Side-chain substitutions in a minibinder against FliJ

The target is the flagellar protein FliJ from Nocardioides.

Target sequence: MTRRPHPADRGLGAVARVREVRERDSRLGLVAALHDLRAREARVGELEAALREHGSFVSGDMSTFVALRESLTALREELVADRARLDVARSMAVEADGRWQSDRSRLGAVEGLLERRADERRVERRRADDKDMDEVASQGWLRRSTAEGGAA

Starting binder sequence: MTKEEVKILRDALIDLVQNASDDDLEQFLKDLFDVIDESGSDDEDTKKLRAMAEKEKAILEARMAQ

The predicted pose of the binder on its target:
Amino acid sequence: MTRRPHPADRGLGAVARVREVRERDSRLGLVAALHDLRAREARVGELEAALREHGSFVSGDMSTFVALRESLTALREELVADRARLDVARSMAVEADGRWQSDRSRLGAVEGLLERRADERRVERRRADDKDMDEVASQGWLRRSTAEGGAA
Amino acid sequence: MTKEEVKILRDALIDLVQNASDDDLEQFLKDLFDVIDESGSDDEDTKKLRAMAEKEKAILEARMAQ
Repeated sequence: MTRRPHPADRGLGAVARVREVRERDSRLGLVAALHDLRAREARVGELEAALREHGSFVSGDMSTFVALRESLTALREELVADRARLDVARSMAVEADGRWQSDRSRLGAVEGLLERRADERRVERRRADDKDMDEVASQGWLRRSTAEGGAA
Repeated sequence: MTKEEVKILRDALIDLVQNASDDDLEQFLKDLFDVIDESGSDDEDTKKLRAMAEKEKAILEARMAQ
């Protein structure tokens, strides 16, 4: 959900929001590219198996031989086409992974900077609280000293 | 850049121009140019955002010089 940044971090927070959107989009693009890659691998595997199973024909009449030869030729042509599609899917997956890694790195850098600035503010609050505690303790001691003198 | 990204940055720029110190605006403008450059985009929305940022940078630099 949306995080409201500290007022001093409004600009840096907007940068972080944009990099979050980019990382999400590139991550989803990578998931889609990997799904496509796996589908192309499966399809090529199916065609390779089909050619192994039916790639040898040693008997039959002429009409059966001609039909099988034409079918195997079509399978081989389809395999060439699907291997080309597989190569494209591999390239697309590599590109998508590169984009996601880059977006993830940029997001991490701005998140780290925001965390460091928030930590600096926590340290400053603790120092201020410690000073306030010292002042309250000093004022309490002073009030006791004044009251004891006045009671006299 | 996507329309969502441009909207986020444009809205932040408008807010910081109106409400932020010169130092905070200066730092945001540096970060904004980095984000625009990282996108590698030159669509119309990205060009408009860059032009707005360049205008605000020039105004800021003139103000800070005095």

Nothing here is measured in an assay; all structures and effects on binding are a model's predictions.

Round 1 changes the binder's leucine 16 to threonine, aspartate 24 to alanine and aspartate 31 to glutamate. With these substitutions, binding is expected to increase greatly, and the variant becomes the incumbent, the best design so far and the base for further changes. On the binder's second helix, Asp31 only grazes target Leu12 and Val15. The longer Glu31 rests against both, reaches target Leu113 and forms a salt bridge with target Arg19. Binder Asp23 also pairs with target Arg117. Glutamate's reach plausibly helps, though no substitution is isolated.

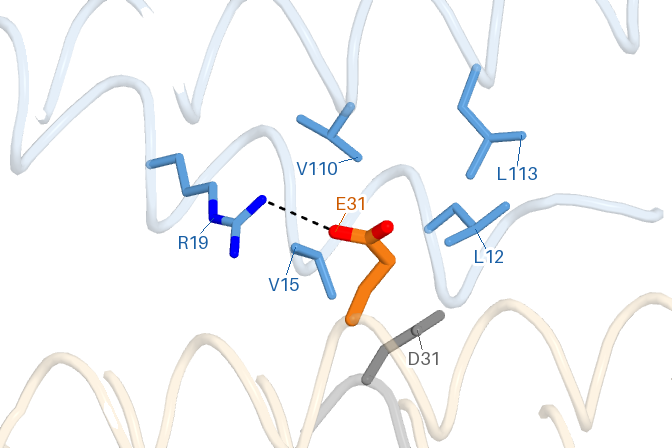
Aspartate 31 to glutamate, with the old side chain gray, the new one orange, and target Leu12, Val15, Arg19 and Leu113 blue. Only one of the repeated predictions is pictured each time, with dashes for its possible hydrogen bonds; only those that persist from model to model count as bonds in the text.

Round 2 changes glutamate 31 to leucine and glutamate 38 to serine. This variant is predicted to be a far weaker binder than the incumbent. Binder Glu38, also on the second helix, normally forms salt bridges with target Arg19, Arg22 and Arg106. The variant has no reliable bound structure, but removing both acids probably leaves these arginines poorly compensated.

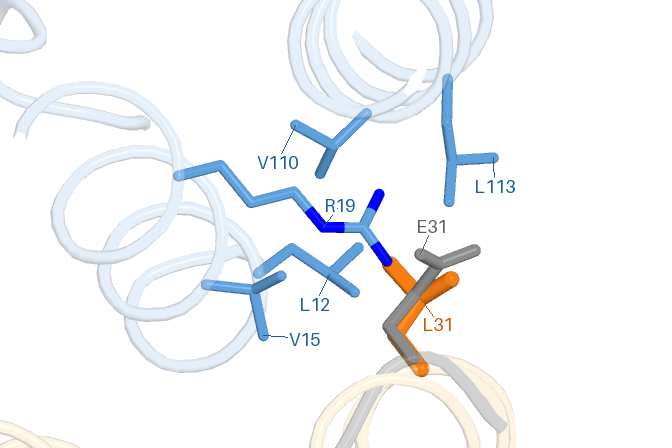
Glutamate 31 to leucine, beside target Leu12, Val15 and Arg19.

Round 3 changes valine 35 to tyrosine and glutamate 38 to leucine. Modelled binding falls far short of the incumbent's. Binder Val35 lightly touches target Val15, Val18, Arg19 and Arg22; where the tyrosine would sit is uncertain. Leucine cannot replace Glu38's salt bridges, a likely cost.

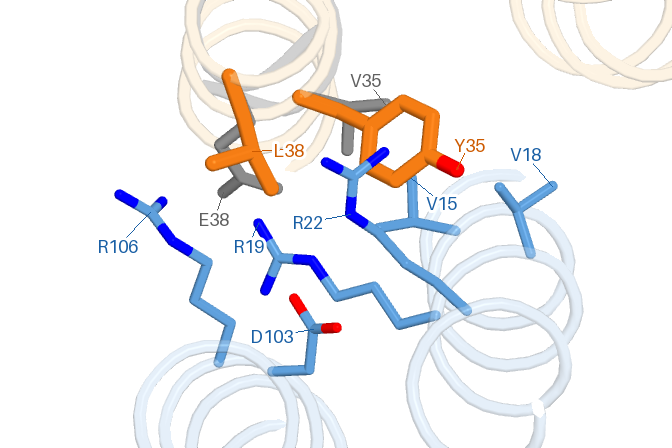
Valine 35 to tyrosine and glutamate 38 to leucine, near target Val18, Arg19, Arg22 and Arg106.

Round 4 changes glutamate 5 to tyrosine and alanine 24 to tryptophan. Carrying these, the binder is severely impaired in predicted binding. Glu5, on its first helix, lies against target Val18 and pairs with target Arg22, while binder Ala24 makes only glancing contact. Lost charge or added bulk could be responsible, and no dependable complex emerges to distinguish them.

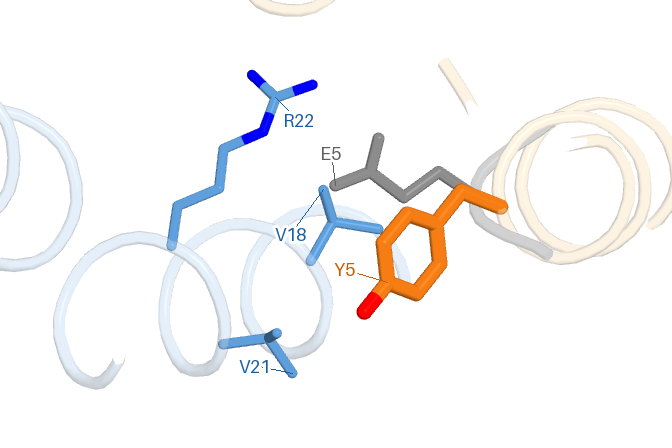
Glutamate 5 to tyrosine, overlaid on the incumbent's pose near target Val18, Val21 and Arg22.

Round 5 changes serine 21 to proline and glutamate 31 to aspartate. Binding is expected to decrease sharply relative to the incumbent. Binder Asp31 keeps target Val15 but loses Leu12, Leu113 and the Arg19 salt bridge. New contacts, including the loop's Pro21 against target Ala8, do not compensate. This supports the value of glutamate's length, although proline may also strain the loop.

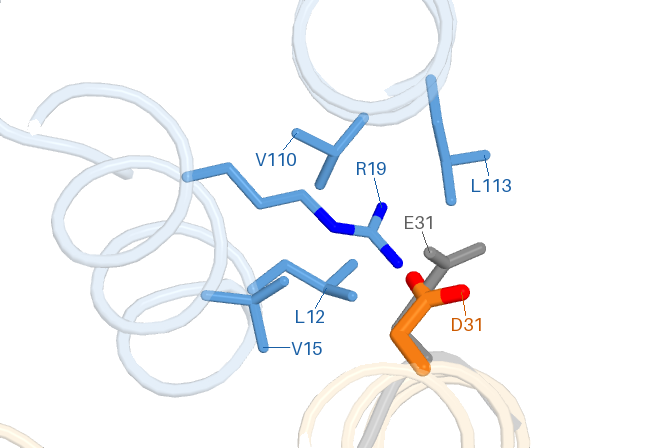
Glutamate 31 to aspartate, with target Leu12, Val15, Arg19 and Leu113.

Round 6 changes glutamate 31 to tryptophan and aspartate 34 to arginine. The result is a much weaker predicted binder, which cannot be placed on the target with confidence. Both original acids lie near target Arg19, so a bulky ring and a positive charge may replace attraction with crowding and repulsion.

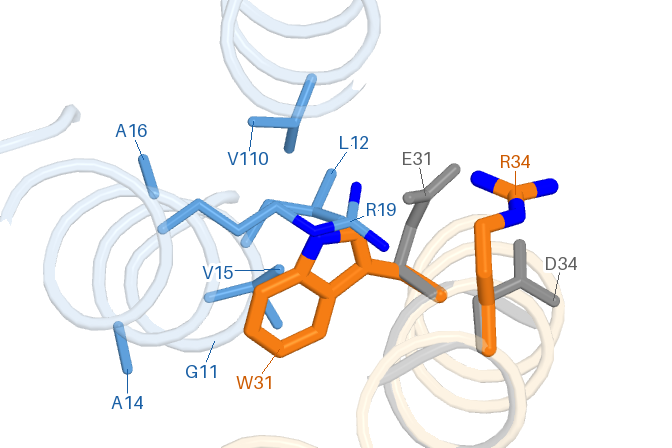
Glutamate 31 to tryptophan and aspartate 34 to arginine, overlaid on the incumbent's pose near target Leu12, Val15 and Arg19.

Round 7 changes alanine 12 to leucine and glutamate 38 to glutamine. In computed binding, the variant badly underperforms the incumbent, and its placement is unresolved. Glutamine keeps roughly glutamate's shape, suggesting that charge matters at 38. However, binder Ala12 sits close to target Gly11 and Ala14, where leucine may not fit.

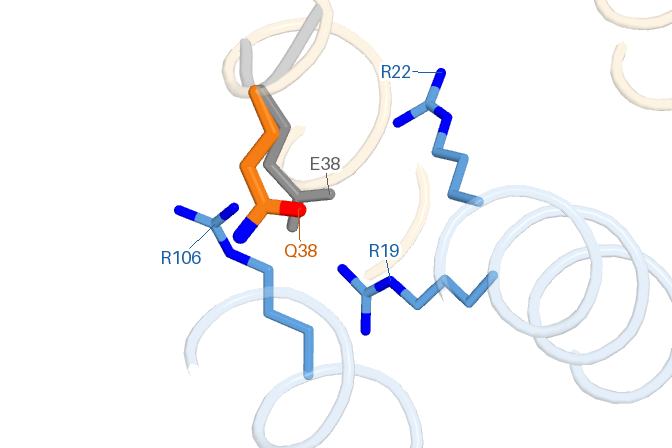
Glutamate 38 to glutamine, overlaid on the incumbent's pose near target Arg19, Arg22 and Arg106.

Round 8 changes glutamate 31 to leucine and glutamate 38 to arginine. With this pair, predicted binding is heavily impaired. No trustworthy arrangement results, but the acids that paired with the target's arginines are gone, and binder Arg38 would presumably repel that patch.

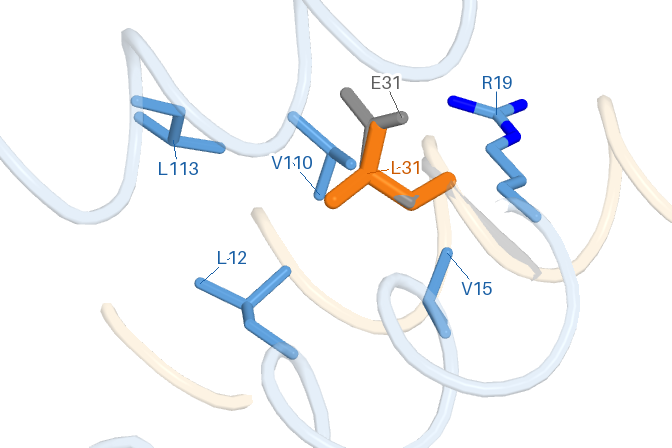
Glutamate 31 to leucine, overlaid on the incumbent's pose near target Leu12, Val15 and Arg19.

Round 9 changes threonine 16 to leucine and glutamine 27 to alanine. Binding is expected to decrease relative to the incumbent. Binder Leu16 sits more firmly against target Gly11 than threonine does, while binder Ala27 loses only a faint contact with target Leu113. These contacts do not explain the decline.

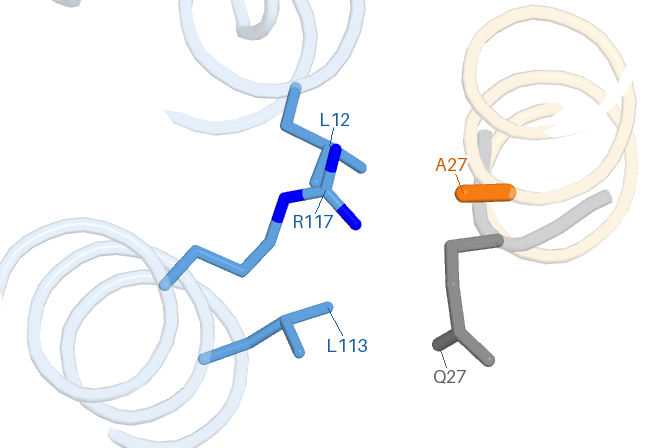
Glutamine 27 to alanine, beside target Leu12, Leu113 and Arg117.

Round 10 changes glutamate 31 to glycine and valine 35 to tyrosine. This variant is modelled as a weaker binder than the incumbent. Glycine gives up nearly all of Glu31's contacts, and binder Glu5 loses its salt bridge to target Arg22. Tyr35, however, settles against target Val18, Arg19 and Arg22, so a larger side chain here may cushion the loss.

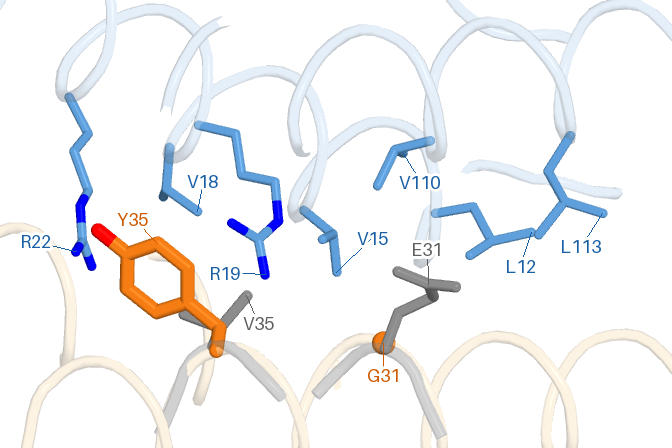
Glutamate 31 to glycine and valine 35 to tyrosine, with target Val15, Val18, Arg19 and Arg22.

Round 11 changes methionine 1 to aspartate and aspartate 15 to glutamate. The variant outperforms the incumbent in predicted binding and replaces it. On the first helix, Glu15 lies along target Arg10, where Asp15 made a salt bridge. Asp1 loses methionine's faint touch on target Arg22, and binder Val35 gains packing against target Val15 and Arg19. Which substitution helps is unclear.

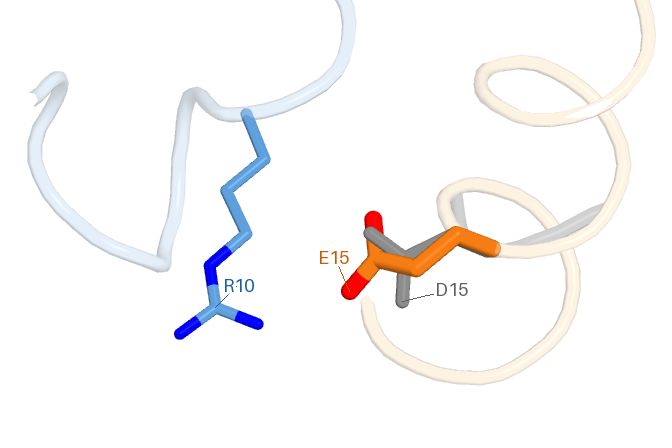
Aspartate 15 to glutamate, beside target Arg10.

Round 12 changes glutamate 38 to leucine and serine 39 to threonine. Carrying these, the binder is predicted to be greatly impaired, with no well-defined complex. Its Ser39 only brushes target Arg22, so the loss of Glu38's salt bridges is the likelier cause.

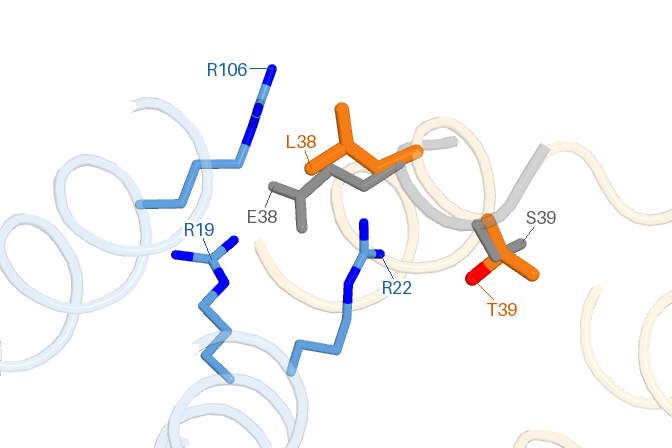
Glutamate 38 to leucine and serine 39 to threonine, near target Arg19, Arg22 and Arg106.

Round 13 changes leucine 9 to lysine and glutamate 31 to phenylalanine. Binding is expected to drop steeply from the incumbent's level. Binder Leu9 covers target Val15 and Val18, a nonpolar surface ill suited to lysine, and phenylalanine removes the acid facing target Arg19. Either could be harmful, and the bound geometry is uncertain.

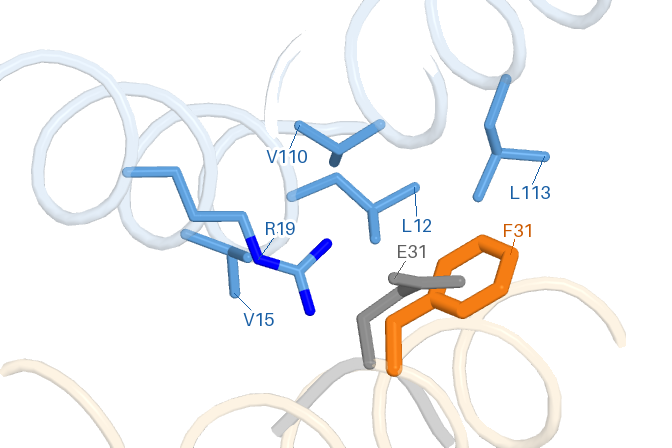
Glutamate 31 to phenylalanine, overlaid on the incumbent's pose near target Leu12, Val15 and Arg19.

Round 14 changes glutamate 15 to aspartate and alanine 62 to glutamate. The variant is about equal in predicted binding to the incumbent, which stays. Binder Asp15 trades packing for a salt bridge with target Arg10, and position 62, on the third helix, makes no lasting target contact. Either acid seems acceptable at 15, which cautions against crediting round 11 to Glu15 alone.

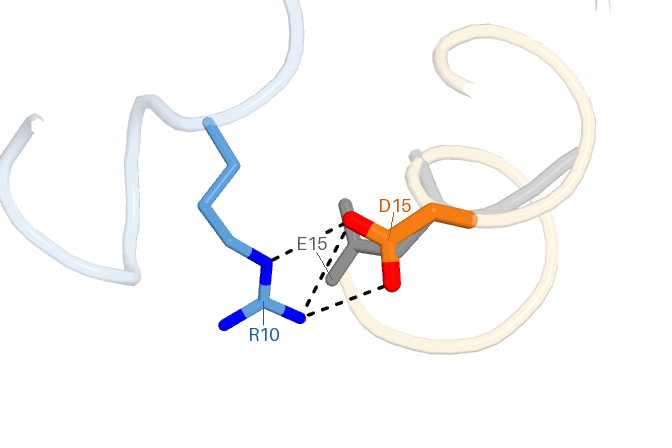
Glutamate 15 to aspartate, beside target Arg10.

Round 15 changes glutamine 27 to isoleucine and aspartate 37 to glutamate. Computed binding roughly parallels the incumbent's, and neither substitution is kept. Binder Ile27 makes firmer contact with target Leu12, but binder Val35 loses its packing against target Val15, perhaps cancelling the benefit. Neither acid at 37 engages the target steadily.

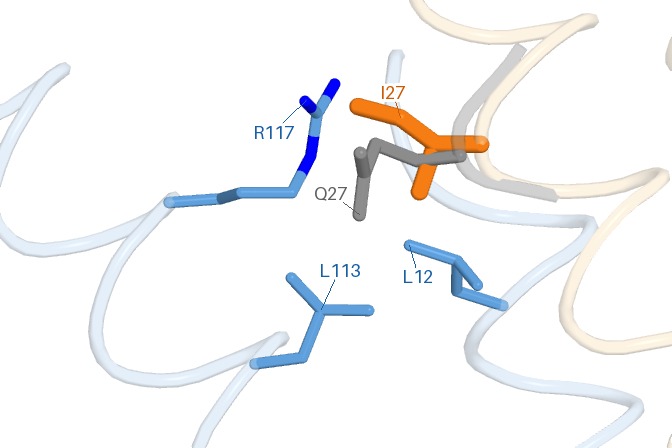
Glutamine 27 to isoleucine, with target Leu12, Leu113 and Arg117.

Round 16 changes phenylalanine 28 to threonine and glutamate 38 to tryptophan. So altered, the binder is strongly impaired in modelled binding and has no convincing position on the target. Its Phe28 ring lies over target Gly11 and Val15, where glycine's lack of a side chain leaves room. Threonine probably underfills that space, while tryptophan removes the charge at 38.

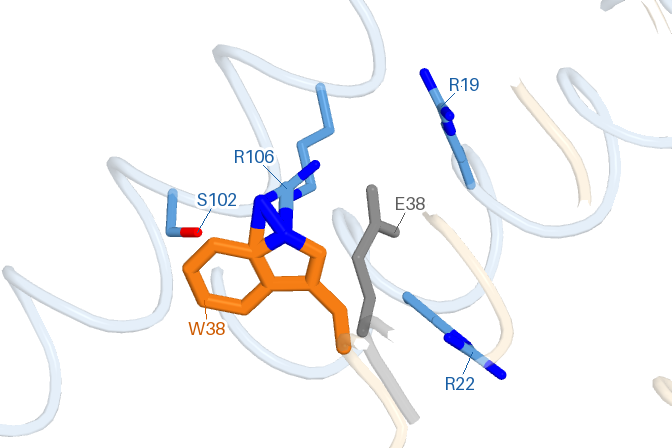
Glutamate 38 to tryptophan, among target Arg19, Arg22 and Arg106.

Round 17 changes glutamate 5 to asparagine and glutamate 26 to arginine. Binding is expected to decrease greatly, and the complex is poorly determined. Binder Glu26 has no stable target contact, which points toward the loss of Glu5's salt bridge with target Arg22. Making the binder less negative may also weaken its attraction to this arginine-rich site.

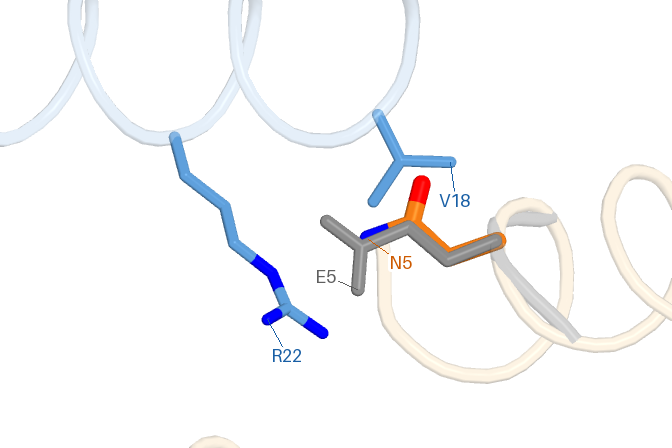
Glutamate 5 to asparagine, overlaid on the incumbent's pose near target Val18 and Arg22.

Round 18 changes phenylalanine 28 to histidine and glutamate 38 to leucine. This is a far weaker predicted binder than the incumbent, again without a reliable structure. The more polar histidine may suit target Gly11 and Val15 poorly, but its effect cannot be separated from the loss of Glu38.

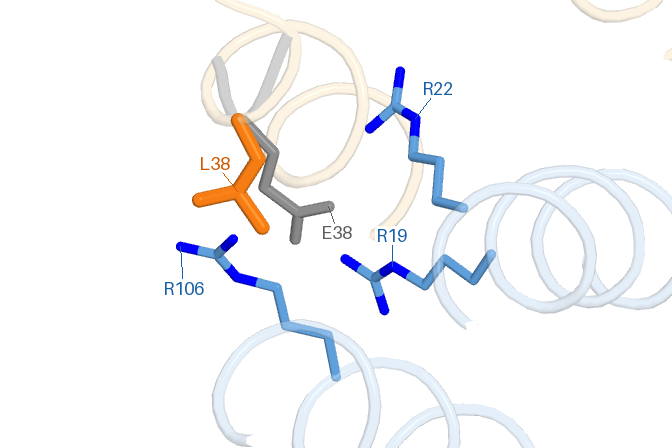
Glutamate 38 to leucine, overlaid on the incumbent's pose near target Arg19, Arg22 and Arg106.

Round 19 changes glutamine 27 to leucine and valine 35 to leucine. Predicted binding surpasses the incumbent's, and both substitutions are kept. Binder Leu27 rests against target Arg117, which glutamine only skims. Leu35 retains valine's contacts with target Val15 and Arg19 and the backbone hydrogen bond to target Arg22, while extending its packing to Val18 and Arg22. Broader nonpolar contact plausibly outweighs the losses: binder Glu31 lets go of target Arg19 and Leu113, and binder Leu9 of target Val15.

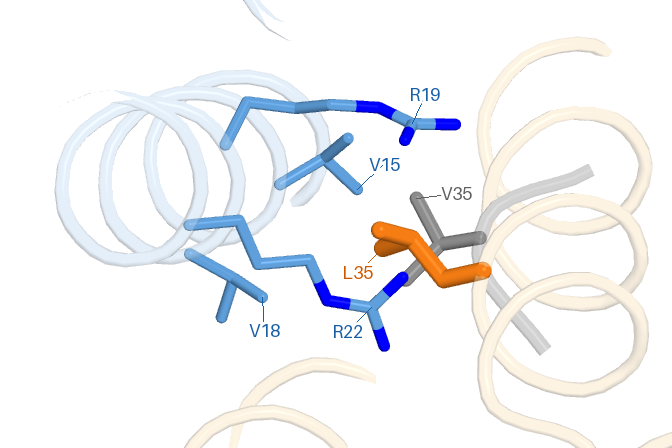
Valine 35 to leucine, with target Val15, Val18, Arg19 and Arg22.

The best design overall combines the substitutions of rounds 1, 11 and 19 and is predicted to bind far better than the start, with a confidently modelled interface.

Final binder sequence: DTKEEVKILRDALIETVQNASDDALELFLKELFDLIDESGSDDEDTKKLRAMAEKEKAILEARMAQ

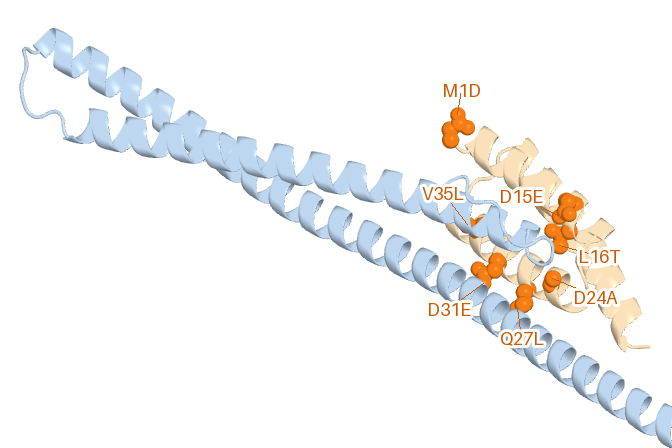
The final complex, with the target pale blue, the binder pale orange and side chains that differ from the start as orange spheres.

The predictions favor a binder that covers the target's nonpolar patch and meets the surrounding arginines with acids. On the binder's first two helices, this means Ile8 and Leu9 against target Val18, Phe28 over target Gly11 and Val15, and leucines at 27 and 35, favored as a pair, against the target's valines and arginine side chains. The preferred acids are Glu38 among target Arg19, Arg22 and Arg106, Glu5 beside target Arg22, and either aspartate or glutamate at 15 for target Arg10. Glutamate is also preferred at 31, perhaps partly for its fit against target Leu12 and Val15, since its salt bridge is absent from the final design.

The predictions disfavor variants that neutralize or reverse these acids at 5, 31 or 38, shorten Glu31, or put polar side chains at 9 or 28. Because substitutions always come together, this advice is firmest at 31 and 38, where many different replacements all accompany weaker predicted binding.